Designing a minibinder against a bacterial DUF3368 domain

A tryptophan sits on a loop of this bacterial DUF3368 domain-containing protein, offering its broad ring to a binder. Nearby are a greasy patch of phenylalanine and isoleucines, and a helix bearing two arginines. The binder is a three-helix protein of 63 residues. The structures and the effect of every sequence change are computed predictions, not measurements.

Target sequence: MRVICNTSPLILLAKIRRLDLLDQLYYKVSIPSSVLKEVEAKPGKETELIQSLLQRQKFQLRQATKRTLEELPPGLGAGEREAIALALETRANLVALDDQQGRHIARERGLSVTGTIGILIEARQKGMIPSVRCELDRLIEVGMWVHEVFYHRILQEFGE

Starting binder: MTKEELFKELFEVYEEVAKKYGLKKLIAIDDLQLVIQEARKTDDIEKIIIEFNEALKDLVKNN

The two are predicted to dock like this:
């Protein structure tokens, strides 16, 4: 499966030290050049982890054409716009987005979507992580809000 | 409508949907959560309502 990864999933996975899940779950991962620019605009430990990820053959830095970017509706951030554009140009199977409007537009264009929580759930289902509770708790600690009802529903599904 | 009153309604709908559908509609339920998370950062009530209804529409449609 080929995935285009937006800024938020990259940053959050880096912050909880689970960028390895992208390598384990997906055959090929494309990172839009605008996404890398967003990551580099606020340097930190996660920036270095993401930059080192691009040293691997499975991970590719890509830039969408101006034509495809301009065909998308207004109201998208630069990373979301380029991630959707790249998915359309390369016929990628999946776009990792943590933005509702981005997901809505991607679905309207026939793209499949996931996000940070979706990546963790898939990893748990495939036995790549022993606990989804541990990873969700780390996401909350680094600033992602997860509604209490959804948190417990996820844990219930996995007997945690 | 106040922001506090809006959030009460958003959480009630979100809880009902999350309980009813669970992981069956994981990404669509996550959409609602993302809208609520962004809504905590703004006072633009009309925008919040539009985005939440859009996410609900996607959830119902993708059955």

Residues numbered above 63 are the target's, and all mutations are in the binder. Each design is built on and compared with the working design, the best so far, beginning with the starting binder.

The first design is Leu26Ala+Ala28Pro, in the binder's second helix. Leu26 rests on the target's Ile121 and Phe150, while Ala28 grazes Arg107. It ranks lower, with no reliable binding pose. Alanine would cover less of the greasy patch and proline may distort the helix, so either could be responsible.

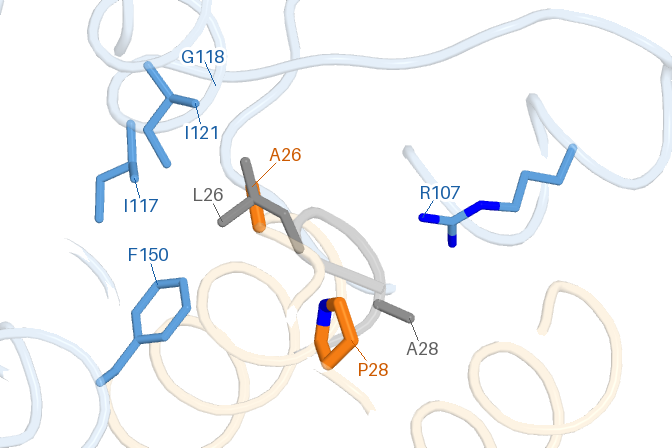
Leu26Ala+Ala28Pro laid onto the earlier pose near Arg107, Ile121 and Phe150, with old side chains gray, new ones orange and target residues blue. In every panel, a dashed line is a polar contact in that particular model; the description keeps to bonds found in a majority of the models.

Glu15Gln+Asp31Trp changes a first-helix contact with Val149 and a second-helix aspartate that forms salt bridges with Arg103 and Arg107. The design ranks far lower and cannot be placed confidently. A bulky, neutral ring probably makes a poor partner for two positive charges.

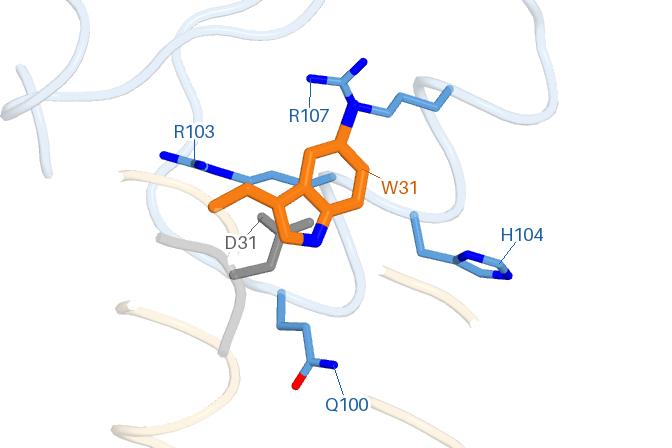
Asp31Trp beside Gln100, Arg103, His104 and Arg107.

In Asp30Asn+Val35Ala, also on the second helix, the old aspartate pairs with Arg103 and the valine touches Gln100. This ranks lower, again without a dependable pose. One mutation removes a charge and the other trims a side chain, and their effects cannot be separated.

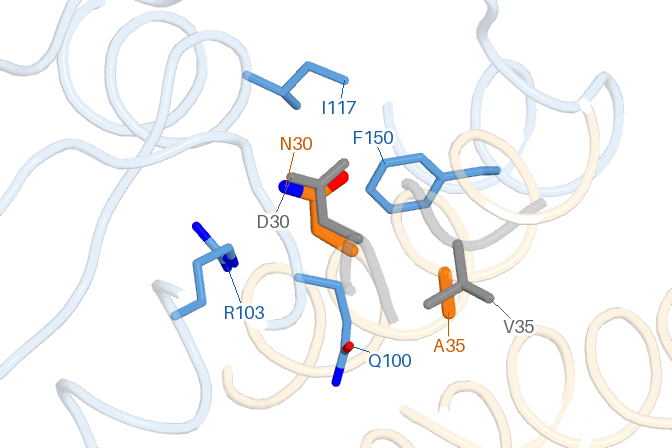
Asp30Asn+Val35Ala with Gln100, Arg103, Ile117 and Phe150.

Ala18Ser+Asp31Pro+Glu54His alters all three helices. Ala18 brushes Arg153, Asp31 bridges the two arginines, and Glu54 just reaches His104. The result ranks far lower, its placement uncertain. Proline both removes the charge at 31 and interrupts the helix's backbone hydrogen bonds, making it the likeliest cause.

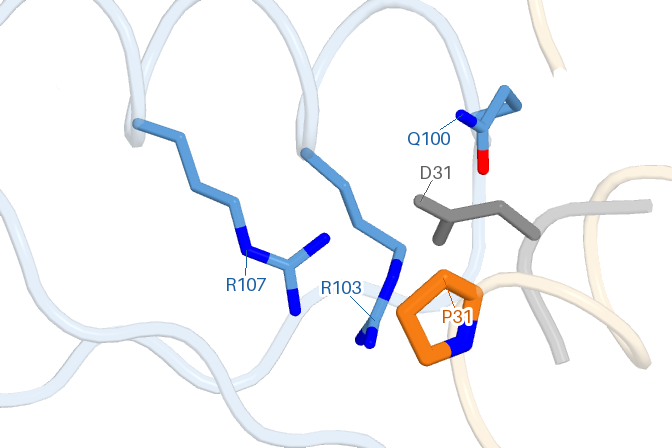
Asp31Pro near Gln100, Arg103 and Arg107.

Next is Lys19Arg+Gln33Glu. Lys19, in the first helix, hardly meets Arg153. Gln33, in the second, lies against Trp145, Val146 and Phe150 and hydrogen-bonds to the backbone of His147. The pair ranks lower and yields no trustworthy pose. Unlike an amide, glutamate cannot donate a hydrogen bond, and its charge may be unwelcome among these rings.

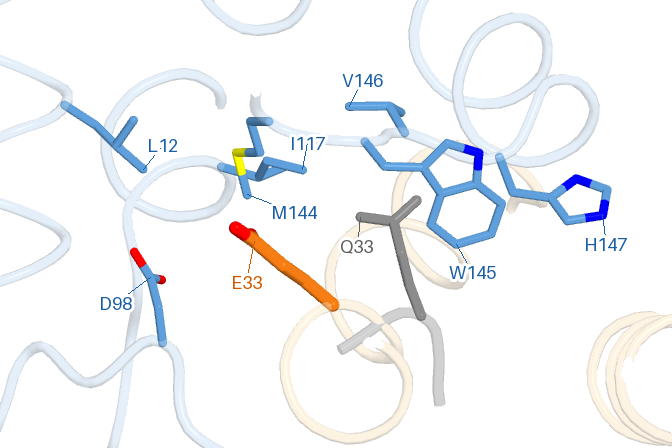
Gln33Glu laid onto the earlier pose, near the target's Ile117, Trp145, Val146 and His147.

Glu15Gln+Gln33Leu+Arg40Glu revisits the Val149 contact and Gln33, and replaces a second-helix arginine lying on Trp145. It too ranks lower, with the pose unresolved. Leucine has no polar group for the target's backbone, and glutamate may suit the face of a tryptophan less well than arginine does.

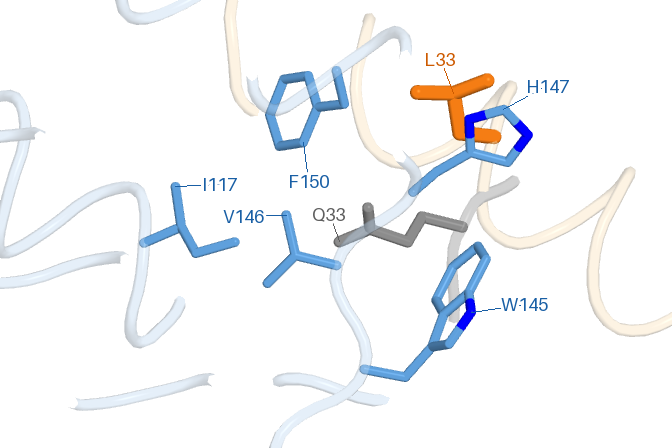
Gln33Leu among Ile117, Trp145, Val146, His147 and Phe150.

Leu23Ala+Gln33Asn shortens two side chains: a loop leucine touching Glu157 and Phe158, and the glutamine beside Trp145. This design ranks far higher and becomes the working design. Ala23 touches only Glu157. Asn33 keeps the glutamine's contacts, adds Ile117, and hydrogen-bonds to the backbone of both Trp145 and His147, while Asp30 gains a hydrogen bond to the backbone of Gly115. The shorter amide may let the helix sit closer, though Ala23 could share the credit.

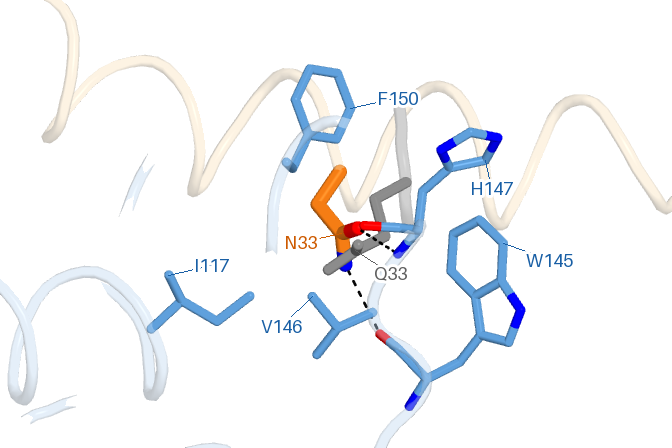
Gln33Asn with Ile117, Trp145, Val146, His147 and Phe150.

On this new background comes Lys8Asp+Gln37Gly+Glu51Lys. Lys8, in the first helix, has no steady partner, Gln37 in the second leans on Trp145, and Glu51 in the third hydrogen-bonds to Gln100 and His104. The combination ranks lower. Asp8 finds no partner either, Gly37 scarcely reaches the tryptophan, and Lys51 only skims Gln100 and Gln101. Lost packing and hydrogen bonds could both contribute, as could glycine's tendency to loosen a helix.

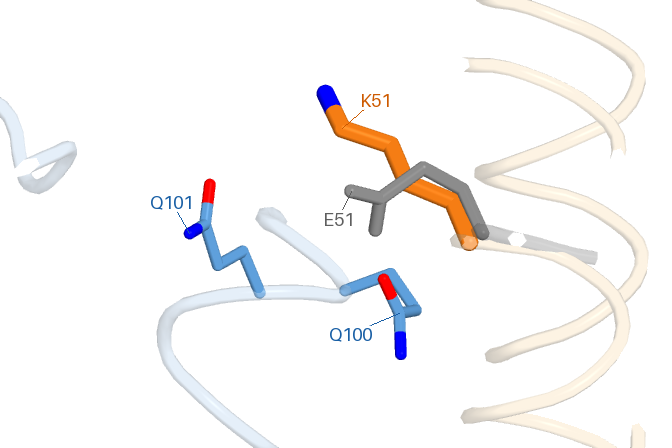
Glu51Lys near Gln100 and Gln101, with the old binder laid onto the new pose.

Val35Gln+Glu51His concerns two neighbors of Gln100: the valine that now barely meets it and the glutamate that bonds to it and to His104. The design ranks far lower. Both new side chains hydrogen-bond to Gln100, and the link from 51 to His104 is gone, but these contacts do not explain so large a drop.

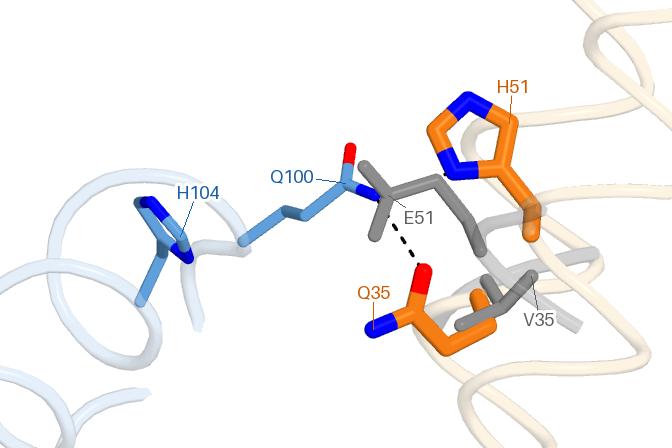
Val35Gln+Glu51His beside Gln100 and His104.

Ile27Lys+Asp30Tyr+Gln37Ser runs along the second helix. Ile27 touches Gly118 and Gln37 touches Trp145. Asp30 sits against Gly115, Ile117 and Gly118, paired with Arg103 but close to the like charge of Asp98. This one ranks lower. Lys27 makes no lasting contact, Ser37 still meets Trp145, and Tyr30 packs against Ile117, Gly118 and Phe150, bonding to the backbone of Gly118. Phe11 also loses Phe150, so the cost may be spread over several positions.

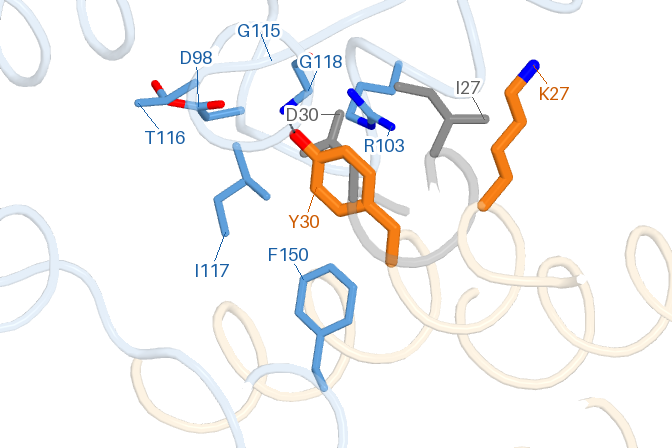
Ile27Lys+Asp30Tyr with Asp98, Arg103, Ile117, Gly118 and Phe150.

Leu34Ile+Gln37Ser changes a second-helix leucine nestled against Asp98, Asp99, Gln100 and Arg103, along with the glutamine on Trp145. It ranks lower. Both replacements keep the same partners, although Ile36 loses Phe150. The contacts say little here, but isoleucine and serine both favor helices less than the residues they replace.

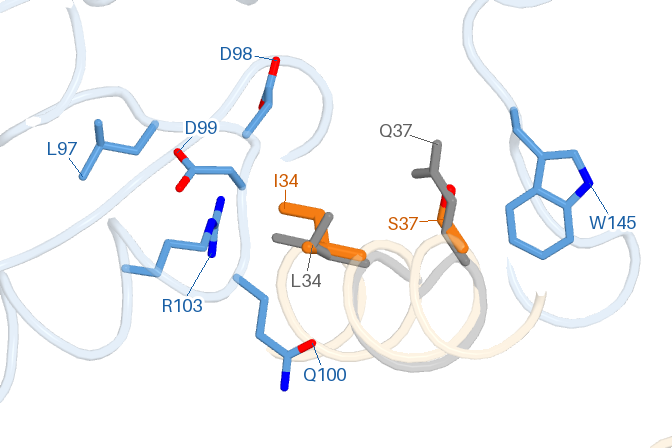
Leu34Ile+Gln37Ser near Asp98, Asp99, Gln100, Arg103 and Trp145.

In Phe11Trp+Asp30Gln+Glu38Leu, the first-helix phenylalanine covers His147, Val149 and Phe150, Asp30 pairs with Arg103, and Glu38 in the second helix touches Gln100. The design ranks far lower. Trp11 loses His147, Leu38 only grazes Gln100, and Gln30 bonds to Asp98 but leaves Ile117 and Gly118. Asn33 and Leu34 shed contacts too, suggesting a looser fit along the second helix.

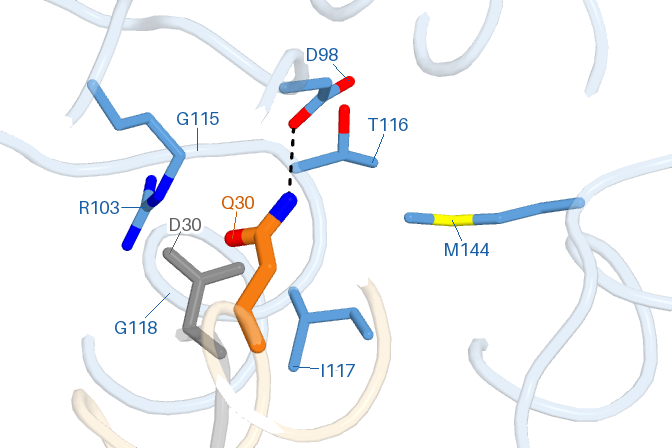
Asp30Gln with Asp98, Arg103, Gly115, Ile117 and Gly118.

Asp30Tyr+Asn33Gln replaces the aspartate by Arg103 and the asparagine bonded to the Trp145 loop. It ranks far lower. Tyr30 hydrogen-bonds to Asp98 and the backbone of Thr116 and Ile117. Gln33 keeps both backbone bonds but loses Ile117, and Phe11 slips off Val149 and Phe150. The longer amide may change how the binder sits, though it is not tested alone.

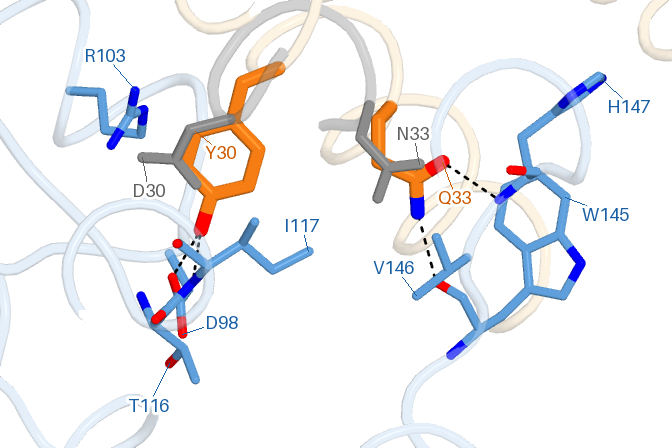
Asp30Tyr+Asn33Gln with Asp98, Arg103, Thr116, Ile117, Trp145 and His147.

Ala18Gln+Asp30Gln puts glutamine in place of the alanine brushing Arg153 and the aspartate against Gly115 and Arg103. The pair ranks far lower. Gln18 reaches Val149 and Phe150, which Phe11 no longer touches, and Gln30 meets Ile117 and Phe150 without any hydrogen bond. A polar side chain may be displacing a better-suited ring from the greasy surface.

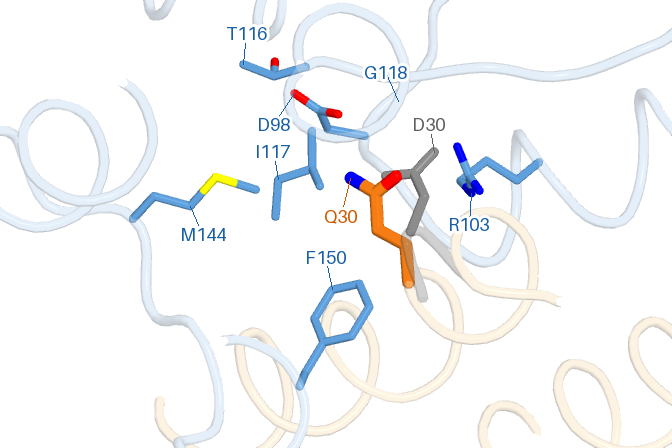
Asp30Gln near Asp98, Arg103, Ile117, Gly118 and Phe150.

Leu34Gly+Ile36Leu+Glu38Arg alters the leucine by Asp98 and Arg103, a second-helix isoleucine on Trp145 and Phe150, and the glutamate on Gln100. This design ranks far lower, and the binder shifts position. Gly34 touches nothing steadily and Leu36 keeps only Trp145. Arg38 gains a salt bridge to Asp99, which apparently cannot make up for the lost packing.

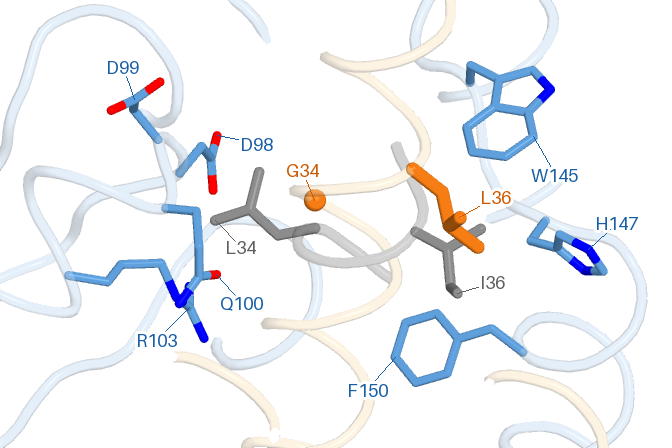
Leu34Gly+Ile36Leu with Asp98, Gln100, Arg103, Trp145 and Phe150.

Asn33Asp+Glu38His exchanges the amide at the Trp145 loop for an acid and again changes the Gln100 contact at 38. It ranks far lower. Asp33 keeps only Phe150 and the bond to the His147 backbone, and His38 has no regular partner. Aspartate matches asparagine in size, so its charge and missing hydrogen bond donor are plausible causes.

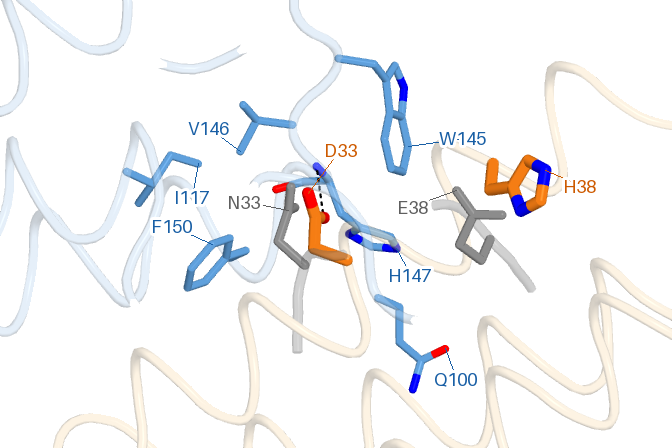
Asn33Asp+Glu38His with Gln100, Trp145, His147 and Phe150.

Tyr14Gln+Arg40Leu replaces a first-helix tyrosine lying on Val149 and Phe150 and the arginine on Trp145. The design ranks far lower, and no convincing pose emerges. Each mutation removes a flat group from an aromatic neighbor, so either might matter.

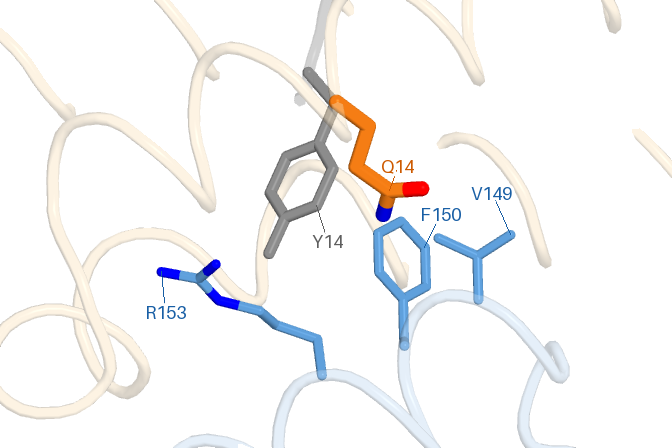
Tyr14Gln laid onto the earlier pose near Val149, Phe150 and Arg153.

In Ile29Leu+Asp30Tyr+Asn53Glu, the second-helix isoleucine touches Phe150, Arg153 and Ile154, Asp30 sits between Arg103 and Asp98, and Asn53 in the third helix has no steady contact. The design ranks far higher and is kept. Leu29 holds Phe150 and Arg153, while Glu53 stays clear of the target. Tyr30 packs against Arg103, Gly115, Ile117, Gly118 and Phe150, and hydrogen-bonds to Asp98 and the backbone of Thr116 and Ile117. The pose shifts, bringing Glu4 to His147 and Lys8 to Glu148.

The tyrosine plausibly fills the space over the glycines and relieves repulsion from Asp98. Yet it also appears in two lower-ranking designs, once with nearly the same contacts, so any benefit seems to depend on neighbors such as Leu29 and Asn33.

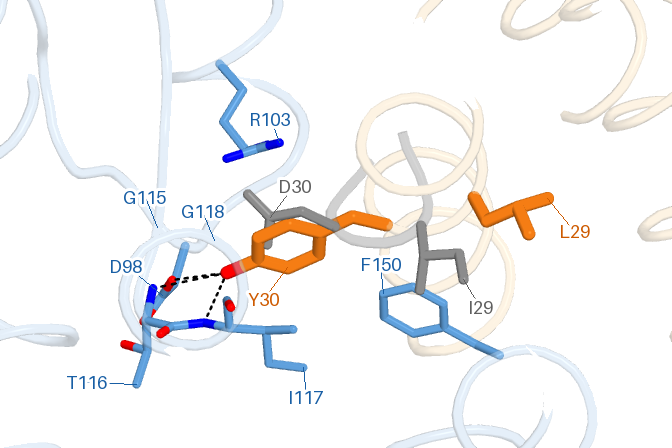
Ile29Leu+Asp30Tyr with Asp98, Arg103, Gly115, Thr116, Ile117, Gly118 and Phe150.

That design is the best overall. It carries Leu23Ala+Ile29Leu+Asp30Tyr+Gln33Asn+Asn53Glu, has a confidently predicted interface, and ranks far higher than the start.

Final binder: MTKEELFKELFEVYEEVAKKYGAKKLIALYDLNLVIQEARKTDDIEKIIIEFEEALKDLVKNN

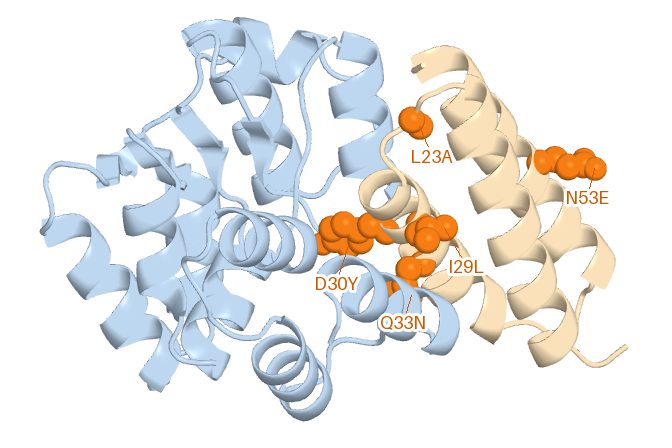
The final complex, with the target pale blue, the binder pale orange and side chains that differ from the start as orange spheres.

For this target, the predictions favor a binder whose second helix carries most of the interface. Position 33 suits a short, neutral amide that bonds to the backbone of Trp145 and His147. Position 30 can take a tyrosine reaching Asp98, given suitable neighbors, and position 31 suits an acid facing Arg103 and Arg107. Phe11, Leu26 and Leu29 cover the greasy surface around Phe150, Leu34 packs by Asp98, and Ile36, Gln37 and Arg40 lie against Trp145.

The predictions disfavor acids at 33, glutamine at 30, proline or glycine in the second helix, and losing the ring at 14 or the arginine at 40. Since every design combines mutations, these preferences are inferences, and the ones seen repeatedly deserve the most weight.